Swapping residues in a minibinder against a Thermaceae DUF3887 protein

The target is a DUF3887 domain-containing protein from Thermaceae, or possibly one domain of it: MEKLKALGLALLLLAGGAWAQSLVEVTAVAAIASSLDPAVRLPSGSYKARTPEPLLQRFPEAREYALEAFAAKGIASRLHAAFVQQVLTAFAAAGYFVESQEEKVVEGEVRTKYLLKDSLGRPALLLVVRKGEELVYGFGKRR

The starting design is a 79-residue minibinder: NEDDFESEDEMIREADRLFLRAQPQLRELMAGPDGATRALITRTVAKMKRGSEALARAANDEEIKRVIRLYRRLLRLIQ

Predicted starting complex, target first:
Amino acid sequence: MEKLKALGLALLLLAGGAWAQSLVEVTAVAAIASSLDPAVRLPSGSYKARTPEPLLQRFPEAREYALEAFAAKGIASRLHAAFVQQVLTAFAAAGYFVESQEEKVVEGEVRTKYLLKDSLGRPALLLVVRKGEELVYGFGKRR
Amino acid sequence: NEDDFESEDEMIREADRLFLRAQPQLRELMAGPDGATRALITRTVAKMKRGSEALARAANDEEIKRVIRLYRRLLRLIQ
């Protein structure tokens, strides 16, 4: 009995529960451009997340930014690096370039924060969380 | 040899490193005088777009190495 209860708890924790298995809940609406800056044209496979809160929990410093979140759908994990390059290119085309990056691995999640700067030196963030086949990213603009 | 890689993962990491290495140079160019470098920035971003799309489509090591060579050329042009 104790082993079955512990196994049941371990399976729940490993599965992350139905509520926690997805990094974010997404809408059925494909995301074409950022609402925070429409010059940022998002790569195919981007879907708007219902809330940026899962990103804010992982990157609490982003609470000082206006933040929107997206999920990549249909992108295999081996292609995540290429997809992130496509996202960064979309930001570069809108005038945002990476100044620095910080990456951490926490409980199987690869969390990357890109500090972006525009041509006026104004800061912005690109936040990326990768876990298994899931990729979530967020755009933060100061103010 | 610059193209002597032990794995697909090593090649992907190299492409990513080169892509990111271009970013601060482009920001520095963008911060300079208007128009003097705008065409260079536009062409460089177009190459980044083609490179990242090609990386996503790459089916074998040679196609990944082509992206790496593209990014190496890109870095030489913006220095």

The site on the target has a helical part, running from Arg78 to Ala93, and a strand part that includes Phe97, Val98, Gln101 and Tyr114, with loops alongside. The binder's first helix lies mainly against the strand part and its second against the helical part. From its third helix, Tyr71 hydrogen-bonds to target Gln85.

All structures and changes in binding described here are computed, and none has been checked by measurement. Each trial makes one or more swaps in the current lead, meaning the best binder design so far, and is judged against it.

Trial 1. Val45His replaces a valine in the binder's second helix that rests against target Ala92 and Ala93. The prediction is a large regression from the starting design, which remains the current lead. Histidine hydrogen-bonds to the backbone of target Ala92 but gives up Ala93, and binder Gln23 loses its hydrogen bond to the target. A patch made of alanines probably suits a compact nonpolar side chain better than a polar ring.

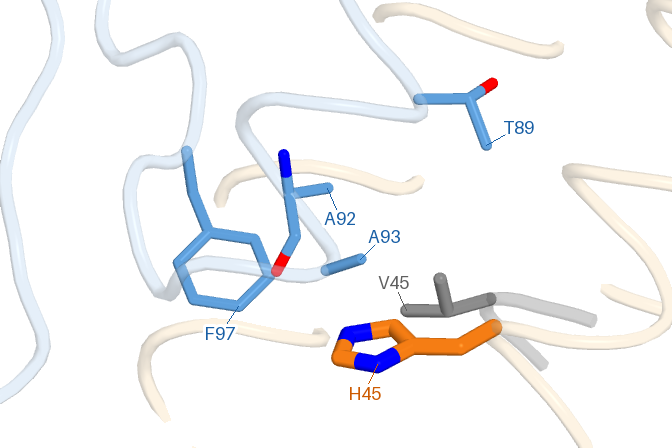
Val45His beside target Ala92 and Ala93, with the old side chain gray, the new one orange and target residues blue. In every panel, a dashed line is a polar contact in that particular model; the text goes by what most predictions agree on, which may be fewer bonds.

Trial 2. Gln23Val changes a first-helix glutamine that lies against target Val98 and hydrogen-bonds to its backbone. Modeling suggests that the binder loses much of its affinity, and the swap is dropped. The variant cannot be placed reliably on the target, so there are no new contacts to read. Valine's side chain cannot make that hydrogen bond, which may matter in the helix as it stands here.

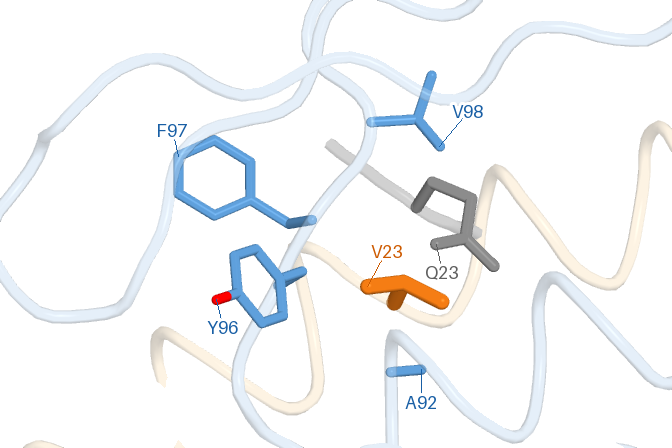
Gln23Val with target Ala92, Phe97 and Val98.

Trial 3. Leu20Thr shortens a first-helix residue that leans on target Tyr114. As modeled, the swap appears to impair binding severely, so leucine stays. Threonine only grazes target Gln101, and the hydrogen bond from binder Gln23 disappears. A short, partly polar side chain probably cannot cover the strand surface that leucine reaches.

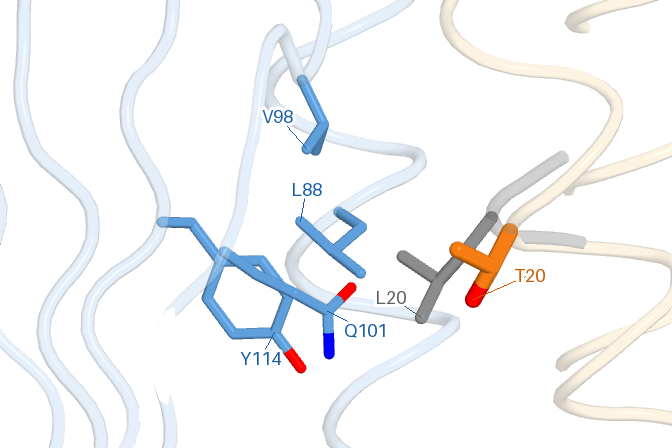
Leu20Thr with target Val98, Gln101 and Tyr114.

Trial 4. Pro24Leu replaces a proline within the first helix that just brushes target Val98. Per the model, binding moves upward, and this design becomes the current lead. Leucine itself only skims target Val98, Glu99 and Ser100, but other contacts shift. Binder Leu20 moves from target Tyr114 to Gln101, binder Arg27 meets target Val98, and binder Ile41 meets target Phe97. The gain comes even though binder Gln23 loses its hydrogen bond. Proline lacks the backbone NH that a regular helix uses, so its removal probably lets the helix settle differently.

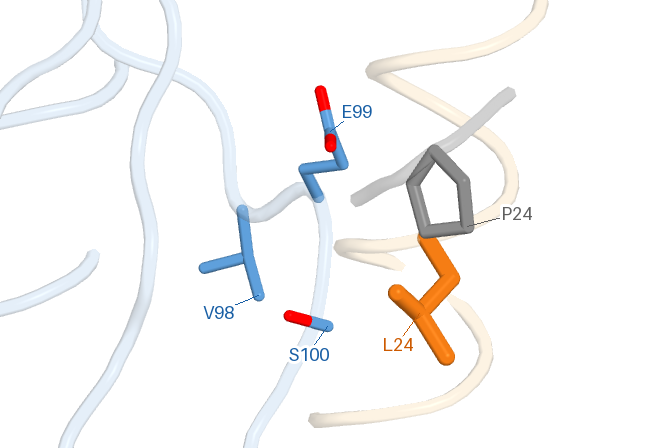
Pro24Leu with target Val98, Glu99 and Ser100.

Trial 5. Leu55Met alters a second-helix leucine seated on target Ala82. If this swap goes ahead, the current lead is predicted to be by far the better binder, so it is set aside. No trustworthy arrangement of the complex emerges. Both side chains are nonpolar, which hints that leucine's branched shape fits here in a way that the longer, more flexible methionine does not.

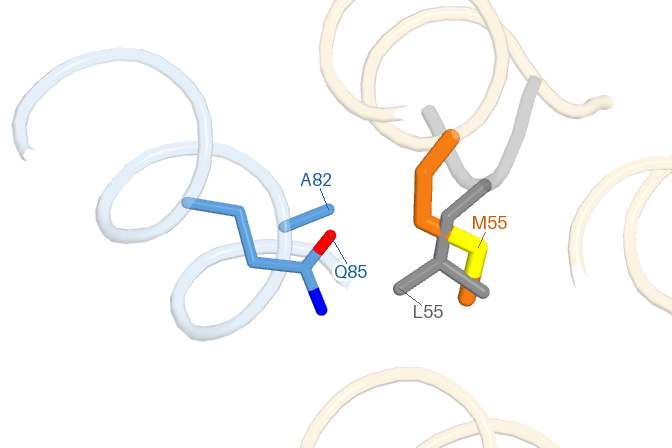
Leu55Met with target Ala82 and Gln85.

Trial 6. Ala58Glu puts a negative charge on a binder loop residue with no lasting hold on the target. The swap is expected to lower affinity and is not kept. Glutamate forms a salt bridge with target Arg78 and touches target Leu79. However, binder Glu8 loses its own bridge to that arginine, and binder Leu55 leaves target Ala82. The new charge pair seems merely to displace an existing one, at a cost in packing.

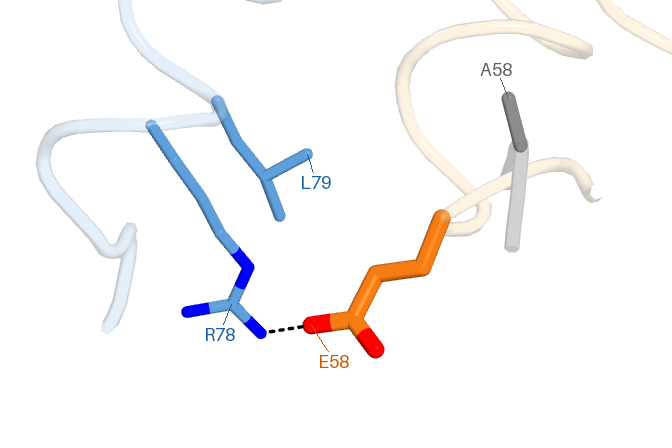
Ala58Glu with target Arg78 and Leu79.

Trial 7. Met30Leu changes a first-helix methionine lying against target Phe97. The computed result is essentially no change from the current lead, which keeps methionine. Leucine contacts the same ring, suggesting that either nonpolar side chain can cover it.

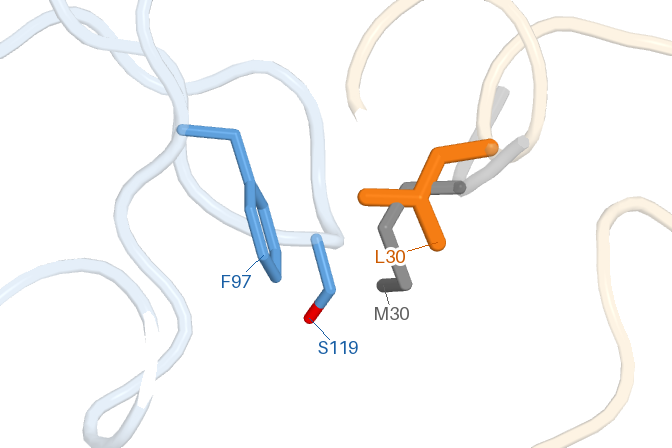
Met30Leu with target Phe97 and Ser119.

Trial 8. Leu26Phe+Ile64Leu changes a first-helix leucine touching target Phe97 and a third-helix isoleucine with no persistent target contact. Modeling suggests that the binder retains about the same affinity, and neither swap is adopted. Phenylalanine reaches target Ala92 as well as Phe97, while binder Leu64 stays out of the interface. Binder Met30 and Met48 gain contacts, but binder Glu8, Arg27 and Ile41 lose some, so the effects may cancel.

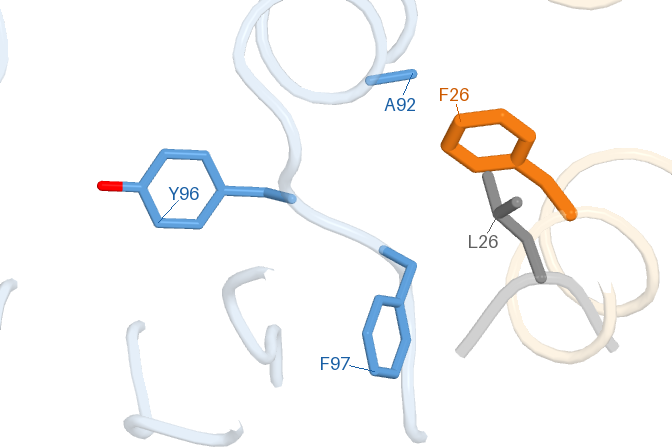
Leu26Phe with target Ala92, Tyr96 and Phe97.

Trial 9. Leu24Met replaces the binder leucine that skims target Val98, Glu99 and Ser100. In the model, this appears to leave binding unaffected, and leucine remains. Methionine sits more firmly on target Val98 and Ser100, and binder Leu20 and Val45 add contacts too. The extra packing brings no clear benefit, consistent with the earlier gain here coming from the removal of proline.

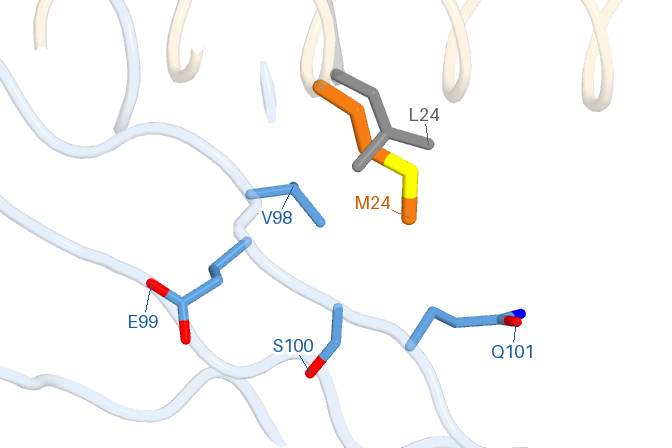
Leu24Met with target Val98, Glu99, Ser100 and Gln101.

Trial 10. Leu24Gln+Ala58Thr puts polar side chains in place of that lightly engaged leucine and the loop alanine, which has no stable target partner. Predicted binding moves sharply downward, and the pair is discarded. Glutamine brushes target Val98 and Glu99, threonine brushes target Arg78, and binder Leu20 shifts from target Gln101 back to Tyr114. These small changes do not explain so large a drop, and neither swap can be blamed alone.

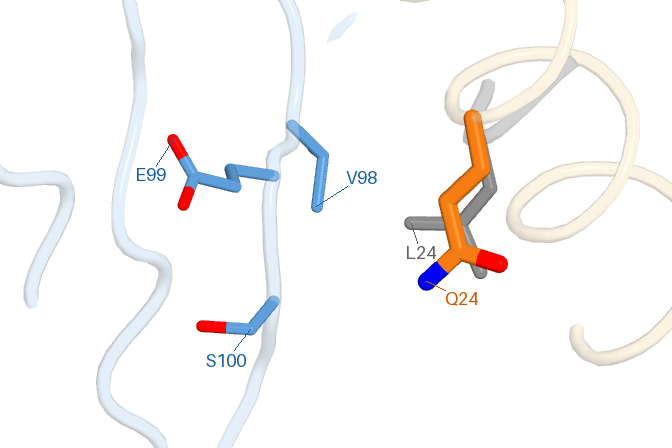
Leu24Gln with target Val98, Glu99 and Ser100.

Trial 11. Phe19His+Leu24Tyr changes the same leucine along with a first-helix phenylalanine nestled against target Gln85 and Leu88. With both swaps made, the variant is predicted to bind far less well than the current lead, which stands. The model finds no dependable binding position. Putting a smaller, polar ring beside target Leu88 is a plausible cause, but the bulky tyrosine could also contribute.

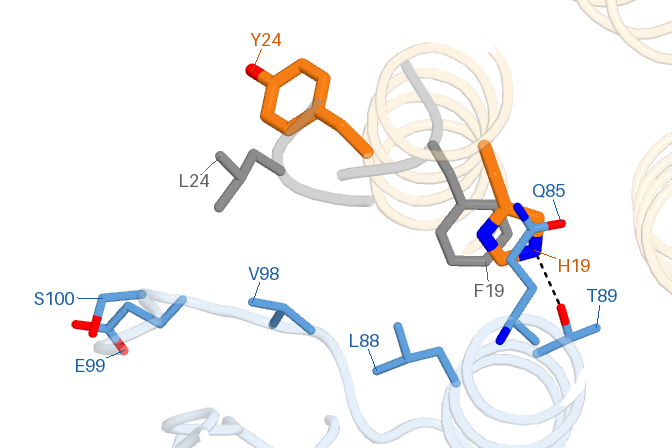
Phe19His+Leu24Tyr with target Gln85, Leu88, Val98 and Ser100.

Trial 12. Ala56Arg lengthens a second-helix residue in only glancing contact with target Leu79, Ala82 and Gln86. The swap is expected to raise affinity, and the variant becomes the current lead. Arginine lies along target Ala82 and Phe83 and hydrogen-bonds to target Gln86 and to both the side chain and backbone of target Ser44. Binder Arg27 meanwhile slips off target Val98. The likely advantage is reach: the new arginine's hydrocarbon stem covers nonpolar surface while its tip donates hydrogen bonds as far away as a neighboring target loop.

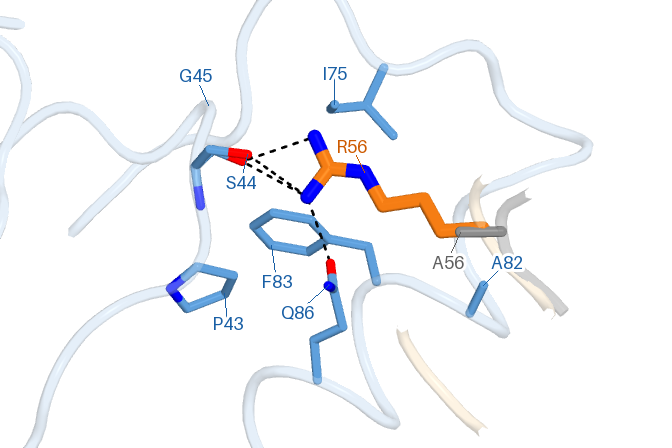
Ala56Arg with target Ser44, Ala82, Phe83 and Gln86.

Trial 13. Ser52Ala+Arg56Ala removes that arginine, along with the hydroxyl of a second-helix serine set against target Gln85 and Gln86. The predicted outcome is a large regression, and both swaps are rejected. Binder Ala52 keeps the serine's contacts, whereas Ala56 loses the hydrogen bonds and the reach to target Phe83. Losing arginine probably accounts for some of the fall, given the previous trial, but the serine may matter too.

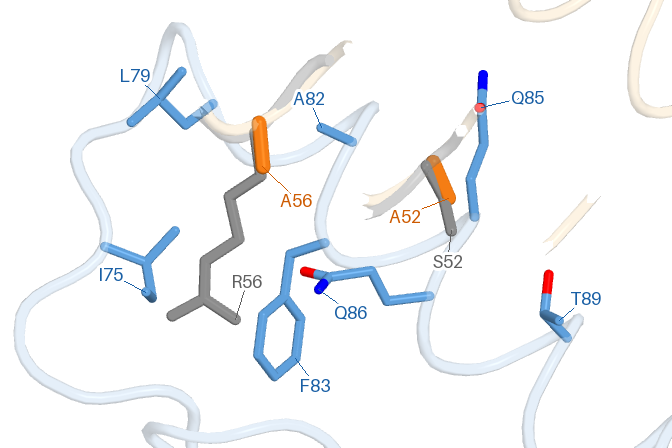
Ser52Ala+Arg56Ala with target Ala82, Phe83, Gln85 and Gln86.

Trial 14. Arg56Asn puts a shorter polar residue in place of the binder arginine that links target Ser44 and Gln86. Modeling suggests that the binder loses affinity, so arginine stays. Asparagine makes only faint contact with target Leu79, Ala82 and Gln86, much as alanine does. Hydrogen-bonding groups apparently help little here without the length to deliver them.

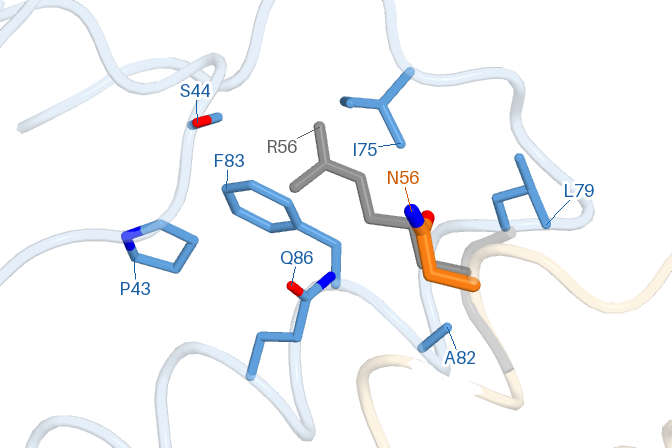
Arg56Asn with target Ser44, Leu79, Ala82 and Gln86.

Trial 15. Leu24Gly removes a binder side chain that now only grazes target Val98. As modeled, the swap appears to leave binding about the same, and the current lead keeps leucine. Glycine has no sustained target contact, which strengthens the inference that the absence of proline matters more here than leucine's packing.

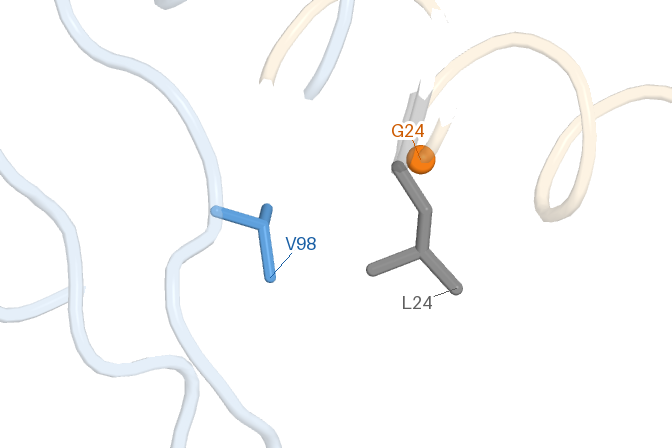
Leu24Gly with target Val98.

Trial 16. Gln23Val+Arg27Gly changes two first-helix residues. The glutamine now lightly touches target Leu88, Thr89, Ala92 and Val98, and the arginine rests on target Glu99. Per the model, binding moves upward, and both swaps enter the current lead. Valine settles against target Val98, glycine brushes target Phe97 and Val98, and binder Met30 leaves target Ser119. Gln23Val alone fares badly in trial 2, but there the helix contains proline and the glutamine has a hydrogen bond to lose. With that bond already gone, a nonpolar contact may be a good trade, and glycine may allow a closer approach. Neither swap can be credited separately.

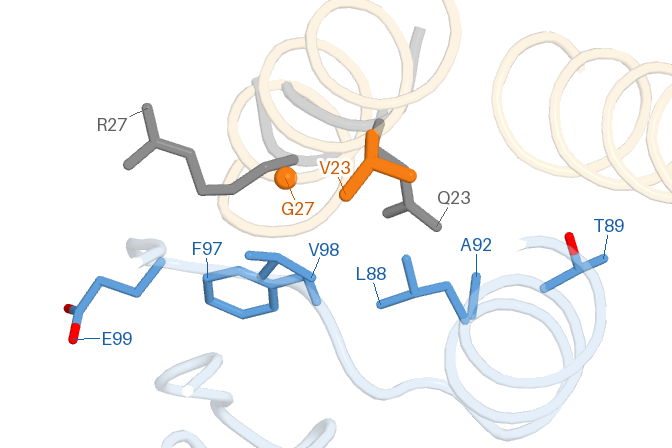
Gln23Val+Arg27Gly with target Ala92, Phe97, Val98 and Glu99.

Trial 17. Lys49His replaces a second-helix lysine that now scarcely reaches target Thr89. If the swap goes ahead, the variant is predicted to roughly match the current lead, so lysine stays. Histidine makes fuller contact with that threonine, which apparently adds little.

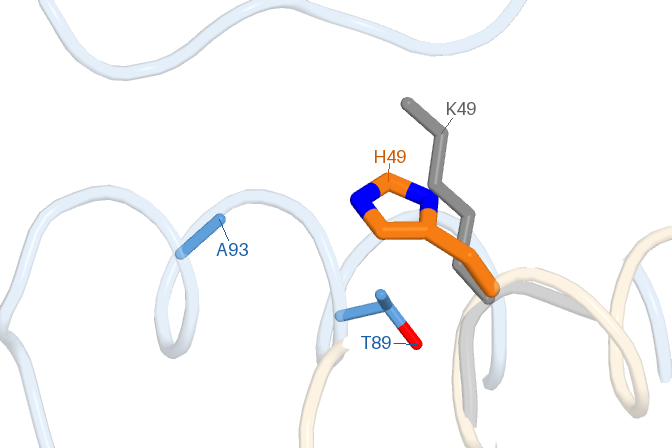
Lys49His with target Thr89 and Ala93.

The best design overall comes from trial 16 and carries Gln23Val+Pro24Leu+Arg27Gly+Ala56Arg. It is predicted to bind far better than the starting design, and its interface is modeled with confidence.

Its sequence is: NEDDFESEDEMIREADRLFLRAVLQLGELMAGPDGATRALITRTVAKMKRGSEALRRAANDEEIKRVIRLYRRLLRLIQ

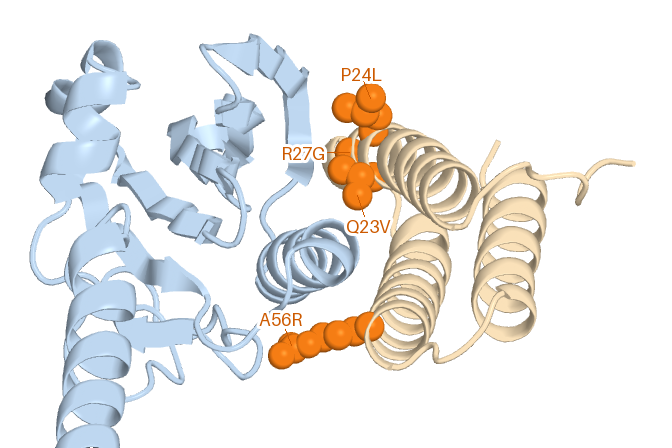
The whole final complex, with the target pale blue, the binder pale orange and the side chains that differ from the start as orange spheres.

Against the target's helical part, the predictions favor well-fitted nonpolar side chains on the binder: valine at 45 for target Ala92 and Ala93, leucine at 55 for target Ala82, and probably phenylalanine at 19 for target Gln85 and Leu88. They also favor arginine at binder position 56, a hydrogen-bond donor long enough to join target Ser44 and Gln86. In the final model, binder Asp16 and Tyr71 hydrogen-bond to target Gln85 and binder Glu8 pairs with target Arg78, although no swap tests these directly.

Against the strands, the predictions favor a first helix without proline at 24, with leucine at 20 and with methionine or leucine at 30 covering target Phe97. In that setting, they prefer valine at 23 together with glycine at 27, beside target Val98. Binder position 24 tolerates leucine, methionine or glycine, and 49 takes lysine or histidine.

The modeled results argue against polar replacements at binder positions 20 and 45, methionine at 55, a short side chain at 56, and an acid at 58 that competes for target Arg78. They favor weighing each new contact against whatever it displaces elsewhere in the interface.